# Mutations at the interface between a minibinder and a CinA family protein

A tryptophan on a β-strand is the only aromatic residue at this site on the target, a CinA family protein from an Actinomycetota bacterium. Beside it, an exposed strand runs alongside a helical surface. The starting design, an 84-residue minibinder, paired its second strand with that strand and laid its second helix against the helices. Every structure and binding outcome described here came from computation, with no experimental measurement behind it.

Target sequence: MSASARLASELLELLASRGETISTAESVTGGGLASAITDVAGSSKIFAGSLVTYSDLSKVHLLGIEPDLIAKFGVVSSEVAIAMAEGAKSRLGTTWSISTTGIAGPGSFAGVPAGRVWLAVVGPISRIEKLELGDLGREQVRDGAVIGALALITRILRERSASKGLES

Starting binder sequence: DNSIEIIVPADADDETLEAILEALKKREDLDPNILKLFELLIKAIRKSKKDGKIVKIKVEDMDTGKSYTLTMKREGNTVRVIIQ

Predicted structure:
């Protein structure tokens, strides 16, 4: 079983046990994060959907991101990653949302090297991570971003479960 | 000094990688979810035929300041992995 399949199964268990839901806003991963989540039978209990906003314009129109934010910080930034996750959470009405934006390659884009990915989780707890995956190849960068996103949200949820004293 | 160094066969199967990951999860000084990027890196190294290739991944949690670097180097039929 792949790392993404294991993480997605854990995500389902953690969210379902809490009665919580998640949505995603994807750029660099192109729908792969949603695909990994929906590969798990029963994921509809917790997964509301994804907004795949691959262009700047789609980030504005689908997620409601201000064009000035994109102009100021660029799409591969913590600021846009946060706004993407907030937009998806608002549009889909979920407890949590997670976003992915970055450069898969080959080569750099707009001065940003291949393998740089920003991840943002928004919800009861908000977190931002930056991945520097390097020159792994386009497929490998996208897969690493999916794994990184699932790892981030499951870590946050496990920390909350430990503090609540949930049964093993 | 908190670095972890492991040596794995470059052609390790998924069962072997899972056993390595489970052993690493017992370490209290590592974020278990970061270790799951390990499988991705090993597969990337497996596809390379160039000895001495170095692959690096860095993960930074901007809210907590936690940071991990995974460095992998193919050495013939083995891969050296350093987690820092």
């Amino acid at each position: 079983m792949s790392a993404s399949a294991r993480l997605a199964s854990e995500l389902l268990e953690l969210l379902a046990s809490r009665g919580e839901t998640i949505s995603t806003a994807e750029s660099v991963t192109g729908g792969g994060l949603a695909s990994a989540i929906t590969d798990v039978a029963g994921s509809s209990k917790i997964f509301a959907g994804s907004l795949v906003t691959y262009s700047d314009l789609s980030k504005v129109h689908l997620l409601g991101i201000e064009p000035d934010l994109i102009a100021k910080f660029g799409v591969v930034s913590s600021e846009v990653a946060i706004a993407m996750a907030e937009g998806a959470k608002s549009r889909l009405g979920t407890t949590w949302s997670i976003s992915t934006t970055g450069i898969a390659g080959p080569g750099s884009f707009a001065g940003v090297p291949a393998g740089r990915v920003w991840l943002a989780v928004v919800g009861p707890i908000s977190r931002i991570e930056k991945l520097e995956l390097g020159d792994l190849g386009r497929e490998q960068v996208r897969d690493g971003a999916v794994i990184g996103a699932l790892a981030l949200i499951t870590r946050i949820l496990r920390e909350r479960s430990a503090s609540k004293g949930l049964e093993s | 000094d908190n670095s972890i160094e492991i040596i794995v066969p470059a052609d390790a199967d998924d069962e072997t990688l899972e056993a390595i990951l489970e052993a690493l999860k017992k370490r209290e000084d590592l974020d278990p979810n970061i270790l799951k990027l390990f499988e991705l890196l090993i597969k990337a190294i497996r596809k390379s035929k160039k000895d001495g290739k170095i692959v690096k991944i860095k993960v930074e949690d901007m809210d907590t300041g936690k940071s991990y670097t995974l460095t992998m180097k193919r050495e013939g039929n083995t891969v050296r992995v350093i987690i820092q």

Each variant was built from, and compared with, the best design up to that point, called the reference. All mutations were in the binder.

## The paired strand and the second helix

Glu60→Gln altered a binder strand residue that formed both a backbone hydrogen bond and a salt bridge with target Lys130. Introducing it decreased the predicted affinity, and the starting design remained the reference. The variant could not be placed reliably on the target, so its contacts were unknown. Glutamine has nearly the shape of glutamate but no charge, which suggested that the attraction to Lys130 helped hold the strands together.

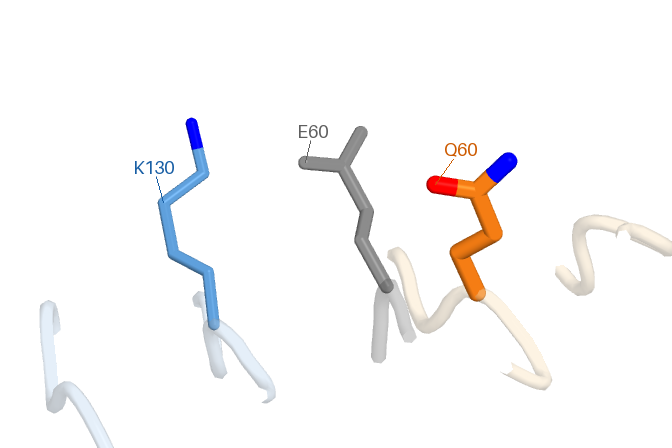
Glu60→Gln near target Lys130, with the variant laid onto the earlier pose, the old side chain in gray, the new one in orange and target residues in blue. In every panel, a dashed line is a polar contact in that particular model; the description keeps to bonds found in a majority of the models.

Leu37→Asn replaced a leucine in the binder's second helix that rested against target Gly144 and Ile147. The mutation weakened modelled binding and was dropped. Again, no dependable pose emerged. A glycine and an isoleucine present a largely nonpolar surface, where an asparagine amide would probably give up water without finding good hydrogen-bond partners.

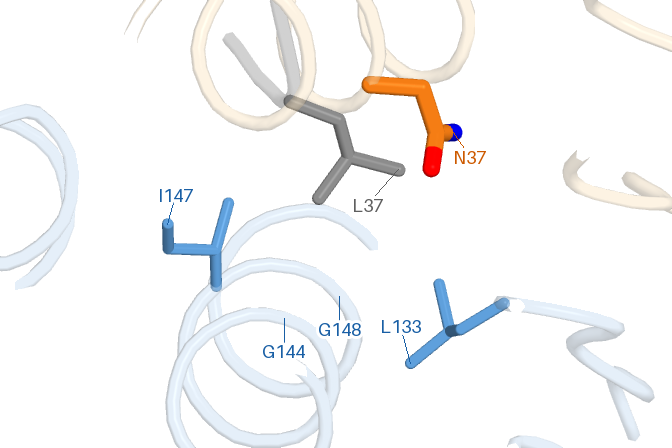
Leu37→Asn, laid onto the earlier pose, with target Leu133, Gly144, Ile147 and Gly148.

Leu40→Val shortened the side chain one helical turn along, which lay against target Gln140 and Asp143. It was annotated as roughly affinity-neutral in the prediction and was not kept. Val40 touched target Ile147 instead, and binder Glu60 added packing against target Lys130. The smaller nonpolar residue appeared to exchange one set of contacts for another of similar value.

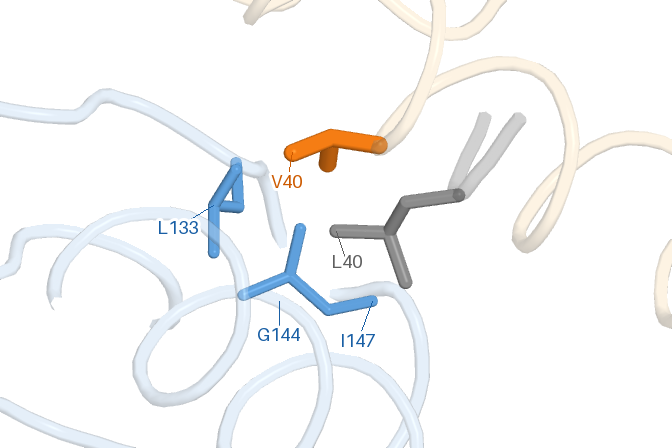
Leu40→Val with target Leu133, Gly144 and Ile147, the old binder laid onto the new pose.

Lys36→Tyr changed a helix residue that leaned on Leu7, near the target's N-terminus. Here the mutation raised predicted binding, and the variant became the reference. Tyr36 had the same partner, so no new contact accounted for the gain. A flat aromatic ring may simply have covered the leucine better than a flexible chain ending in a charge.

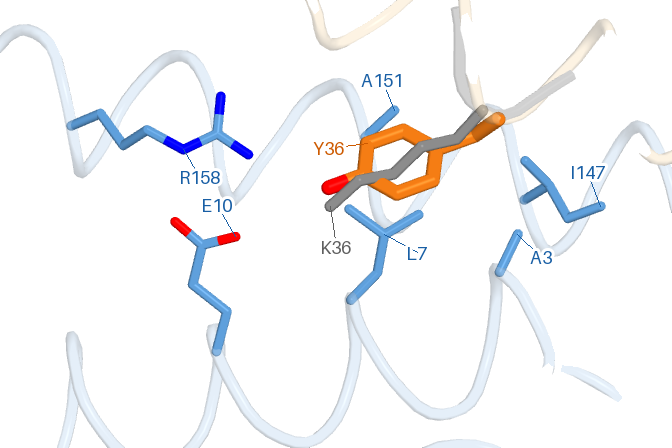
Lys36→Tyr among target Ala3, Leu7, Glu10, Ile147, Ala151 and Arg158.

## The loop and the helix–strand junction

Met62→Glu put a charge in the loop following the binder's second strand, where methionine lay against target Trp118 and Ile128 and made a backbone hydrogen bond to the latter. With glutamate there, affinity was predicted to fall, so methionine was retained. Glu62 preserved all of these contacts. A carboxylate may have been a poorer neighbor for two nonpolar side chains, but the contacts themselves did not explain the loss.

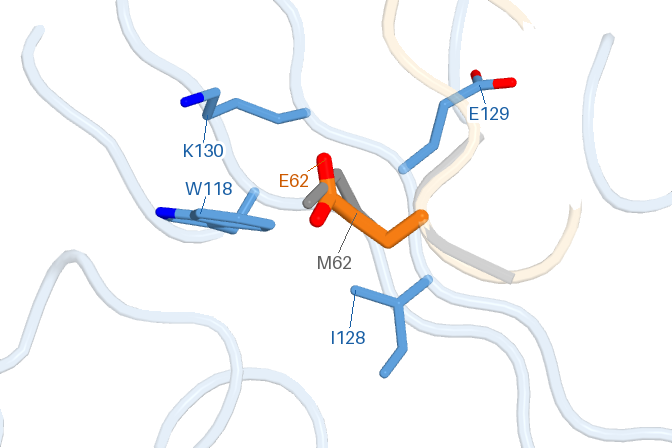
Met62→Glu beside target Trp118, Ile128, Glu129 and Lys130.

Leu37→Tyr/Leu40→Phe enlarged two helix residues together. In the reference, Leu37 only grazed target Gly144 and Ile147, while Leu40 now sat against Leu136 and Gly144. Compared with that design, the variant was predicted to bind far more strongly, and it became the reference. Tyr37 reached target Leu131 and Gly148, and Phe40 spread across Leu136, Gln140, Asp143, Gly144 and Ile147. Glycines leave hollows on a helix surface, and the rings plausibly filled the space between this helix and the target strand. Neither mutation was tested alone, so the gain belonged to the pair.

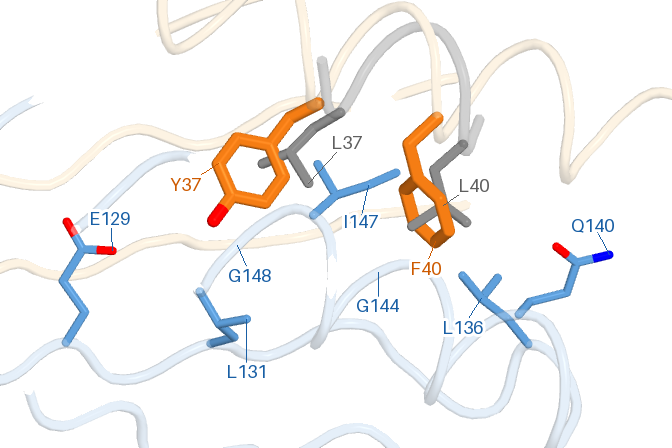
Leu37→Tyr/Leu40→Phe with target Glu129, Leu131, Leu136, Gln140, Gly144, Ile147 and Gly148.

Phe40→Lys/Val59→Trp replaced both the ring covering that broad patch and a strand valine that touched target Leu131. Introducing the pair greatly decreased the computed affinity, and it was rejected. The model gave no trustworthy arrangement of the complex. Lysine could have brought a charge into a mostly nonpolar hollow, and tryptophan could have crowded the paired strands, but the two effects could not be separated.

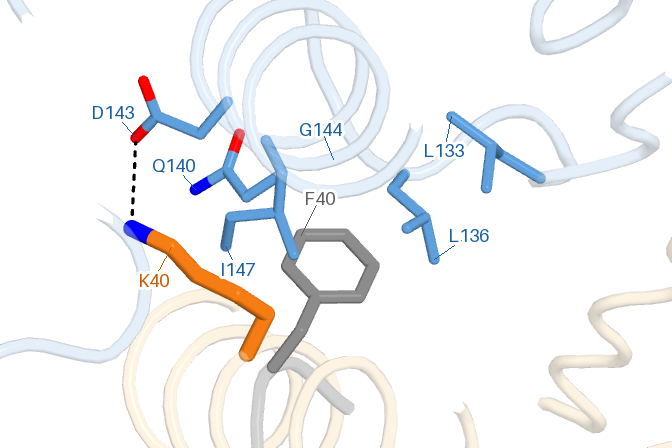
The Phe40→Lys mutation of the double variant, with target Leu133, Leu136, Gln140, Asp143, Gly144 and Ile147.

Ile57→Gln made a polar residue of a strand isoleucine that rested on target Leu133. It sharply weakened predicted binding and was discarded. Gln57 still touched Leu133 and even added a hydrogen bond to its backbone. That bond apparently did not make up for losing a branched hydrocarbon, which both favors strand conformation and fits well against leucine.

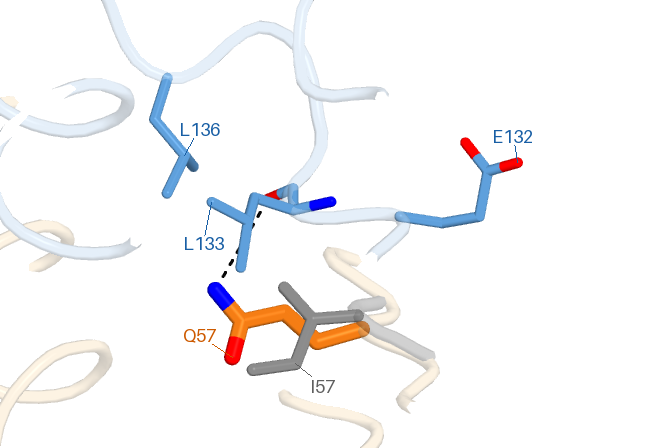
Ile57→Gln next to target Glu132, Leu133 and Leu136.

## Positions in and around the contact surface

Leu41→Gly removed a side chain from the second helix that had no consistent contact with the target. Its computed annotation was approximately affinity-neutral, and the reference stood. Gly41 made no steady contact either, although binder Tyr36 gained a hydrogen bond to target Arg158 and binder Lys47 settled against target Gln140. The tolerance fitted a position outside the interface. Glycine generally destabilizes helices, however, and this comparison did not establish that the fold would be unharmed.

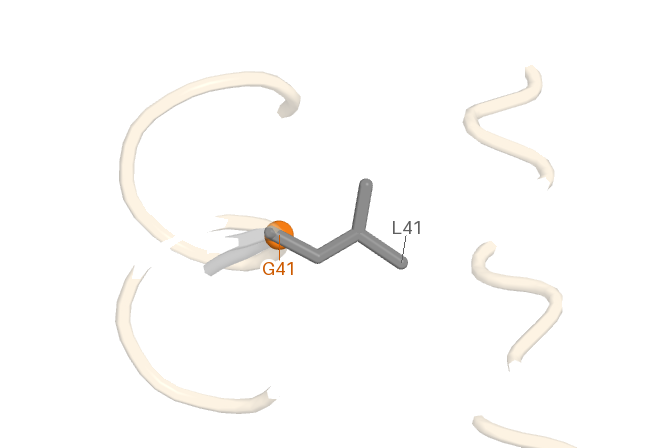
Leu41→Gly, with no target residue near enough to be drawn.

Tyr37→Met/Lys58→Phe changed the tyrosine touching target Leu131 and Gly148, along with a strand lysine that lay against target Glu132 and shared a backbone hydrogen bond with it. Here the pair kept modelled binding about steady and was not adopted. Met37 only brushed Leu133, Gly144, Ile147 and Gly148 of the target. Phe58 kept both interactions with Glu132, and binder Val59 gained contact with target Glu129. The result suggested that position 37 did not strictly need a ring, although opposing effects of the two mutations could have cancelled.

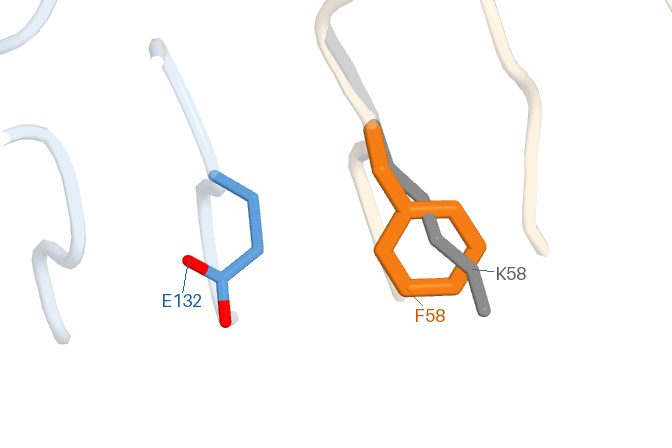
The Lys58→Phe mutation of the double variant, beside target Glu132.

Asp63→Leu altered a loop residue that touched target Arg127 and formed a hydrogen bond to the backbone of Ile128. With leucine in place, affinity was expected to hold roughly steady, and aspartate stayed in the reference. Leu63 lost the hydrogen bond but still lay against Arg127. Either that peripheral bond contributed little, or nonpolar contact with the long arginine side chain compensated for it.

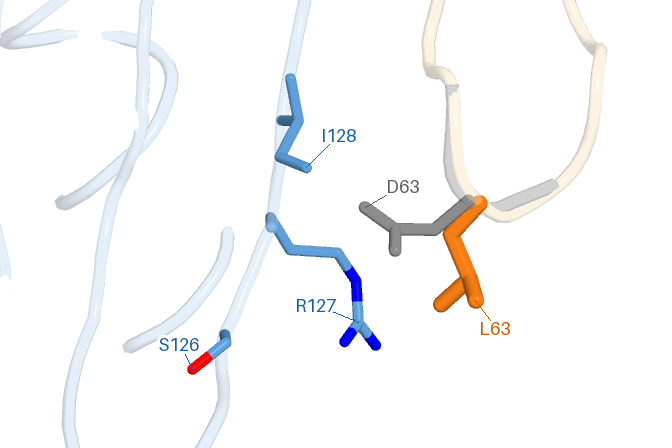
Asp63→Leu with target Ser126, Arg127 and Ile128.

Val59→Met lengthened the strand residue facing target Leu131. Against the reference, the variant was weaker in the prediction and was set aside. Met59 still touched Leu131 and gained no other partner. Compact, β-branched valine probably suited the strand and the available space better than a longer, flexible chain. This reading was also compatible with the earlier loss in the double variant carrying Trp59.

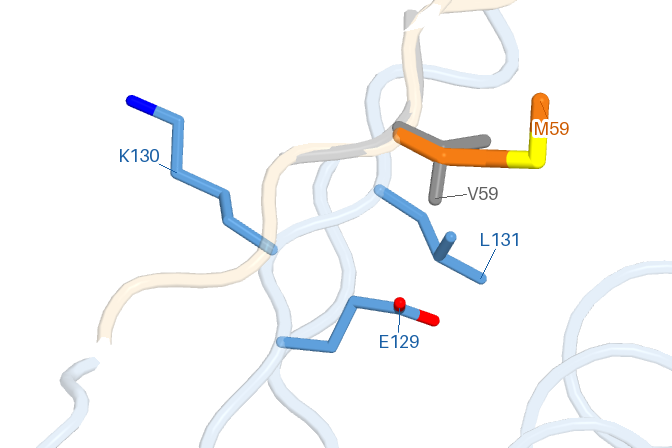
Val59→Met facing target Glu129, Lys130 and Leu131.

## The first helix and the interface rim

Leu21→Lys introduced a charge in the binder's first helix, at a position with no persistent target contact. The mutation increased predicted affinity, and the variant became the reference. Lys21 lay near target Arg6, a pairing of like charges that could not readily explain the gain. Elsewhere, binder Asp31 regained the salt bridge to target Arg155 seen in the starting design, Tyr37 picked up target Ile147, and Phe40 picked up target Leu133. Binder Asn33 lost its packing against Arg155. The benefit may therefore have been indirect, arising from a small shift in how the binder sat.

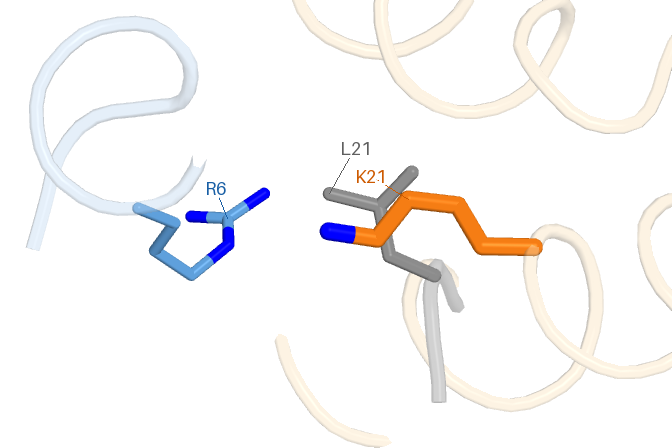
Leu21→Lys near target Arg6.

Lys56→Gly removed a strand side chain at a position that made only glancing contact with target Glu132 and Leu133. It left computed binding essentially unchanged and was not carried forward. Gly56 stayed just as marginally in touch with both residues. Side chains alternate sides along a strand, so this one probably pointed away from the packed face formed by binder Val55, Ile57 and Val59.

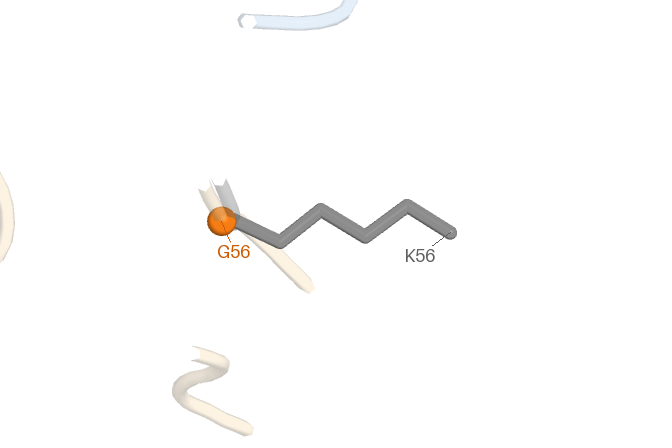
Lys56→Gly, with no target residue within drawing range.

Met62→Glu was tested again in the current reference, where methionine touched target Trp118, Ile128 and Glu129 and retained its backbone bond to Ile128. This time the predicted annotation was about affinity-neutral, and the reference was unchanged. Glu62 lost the contact with Glu129 but kept the rest. The contacts did not show why the earlier penalty had gone. The preference for methionine seemed to depend on the rest of the binder, perhaps mattering less once the helix was more extensively packed.

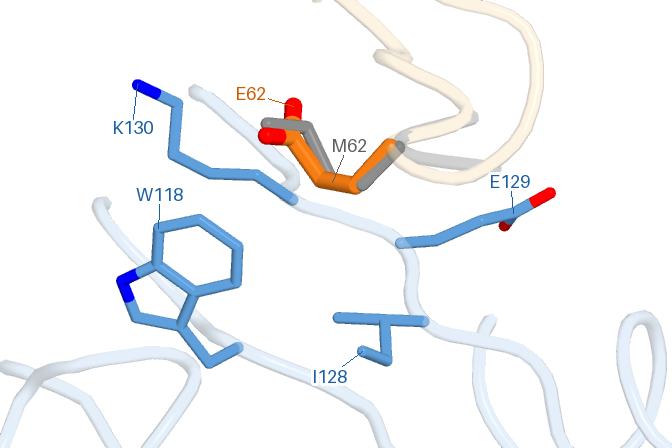
Met62→Glu in the later reference, with target Trp118, Ile128, Glu129 and Lys130.

## The resulting interface

The best design overall carried Leu21→Lys/Lys36→Tyr/Leu37→Tyr/Leu40→Phe. It was predicted to bind far more strongly than the starting design, and its interface was modelled with confidence.

Final binder sequence: DNSIEIIVPADADDETLEAIKEALKKREDLDPNILYYFEFLIKAIRKSKKDGKIVKIKVEDMDTGKSYTLTMKREGNTVRVIIQ

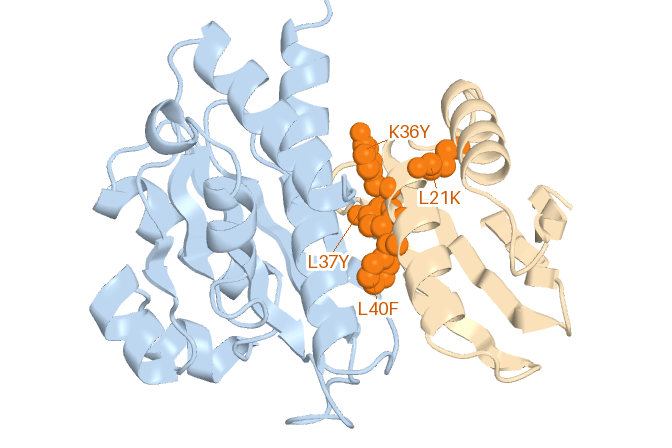
The whole final complex, with the target in pale blue, the binder in pale orange and the side chains that differ from the start as orange spheres.

## What the predictions favored

On the binder helix, the predictions favored large, mostly nonpolar side chains: tyrosine at position 36 against target Ala3 and Leu7, and the combination of Tyr37 and Phe40 over target Gly144, Ile147 and Gly148, with Phe40 extending to Leu133 and Leu136. Along the strand, they favored backbone pairing with target Ile128, Lys130 and Glu132, branched hydrocarbons at binder positions 57 and 59 facing target Leu133 and Leu131, and an acidic residue at position 60 opposite target Lys130. Methionine was the safer choice at position 62, beside target Trp118.

Around this core, the final model had salt bridges from binder Asp31 and Asp61 to target Arg155, from Glu39 to target Arg6, and from Lys47 to target Glu139, though none was tested by mutation. Lysine was favored over leucine at binder position 21 for reasons that remained unclear, while positions 41, 56 and 63 tolerated the mutations tried.

The predictions argued against polar amides at positions 37 and 57, a longer side chain at 59, loss of the charge at 60, and the combination of Lys40 with Trp59.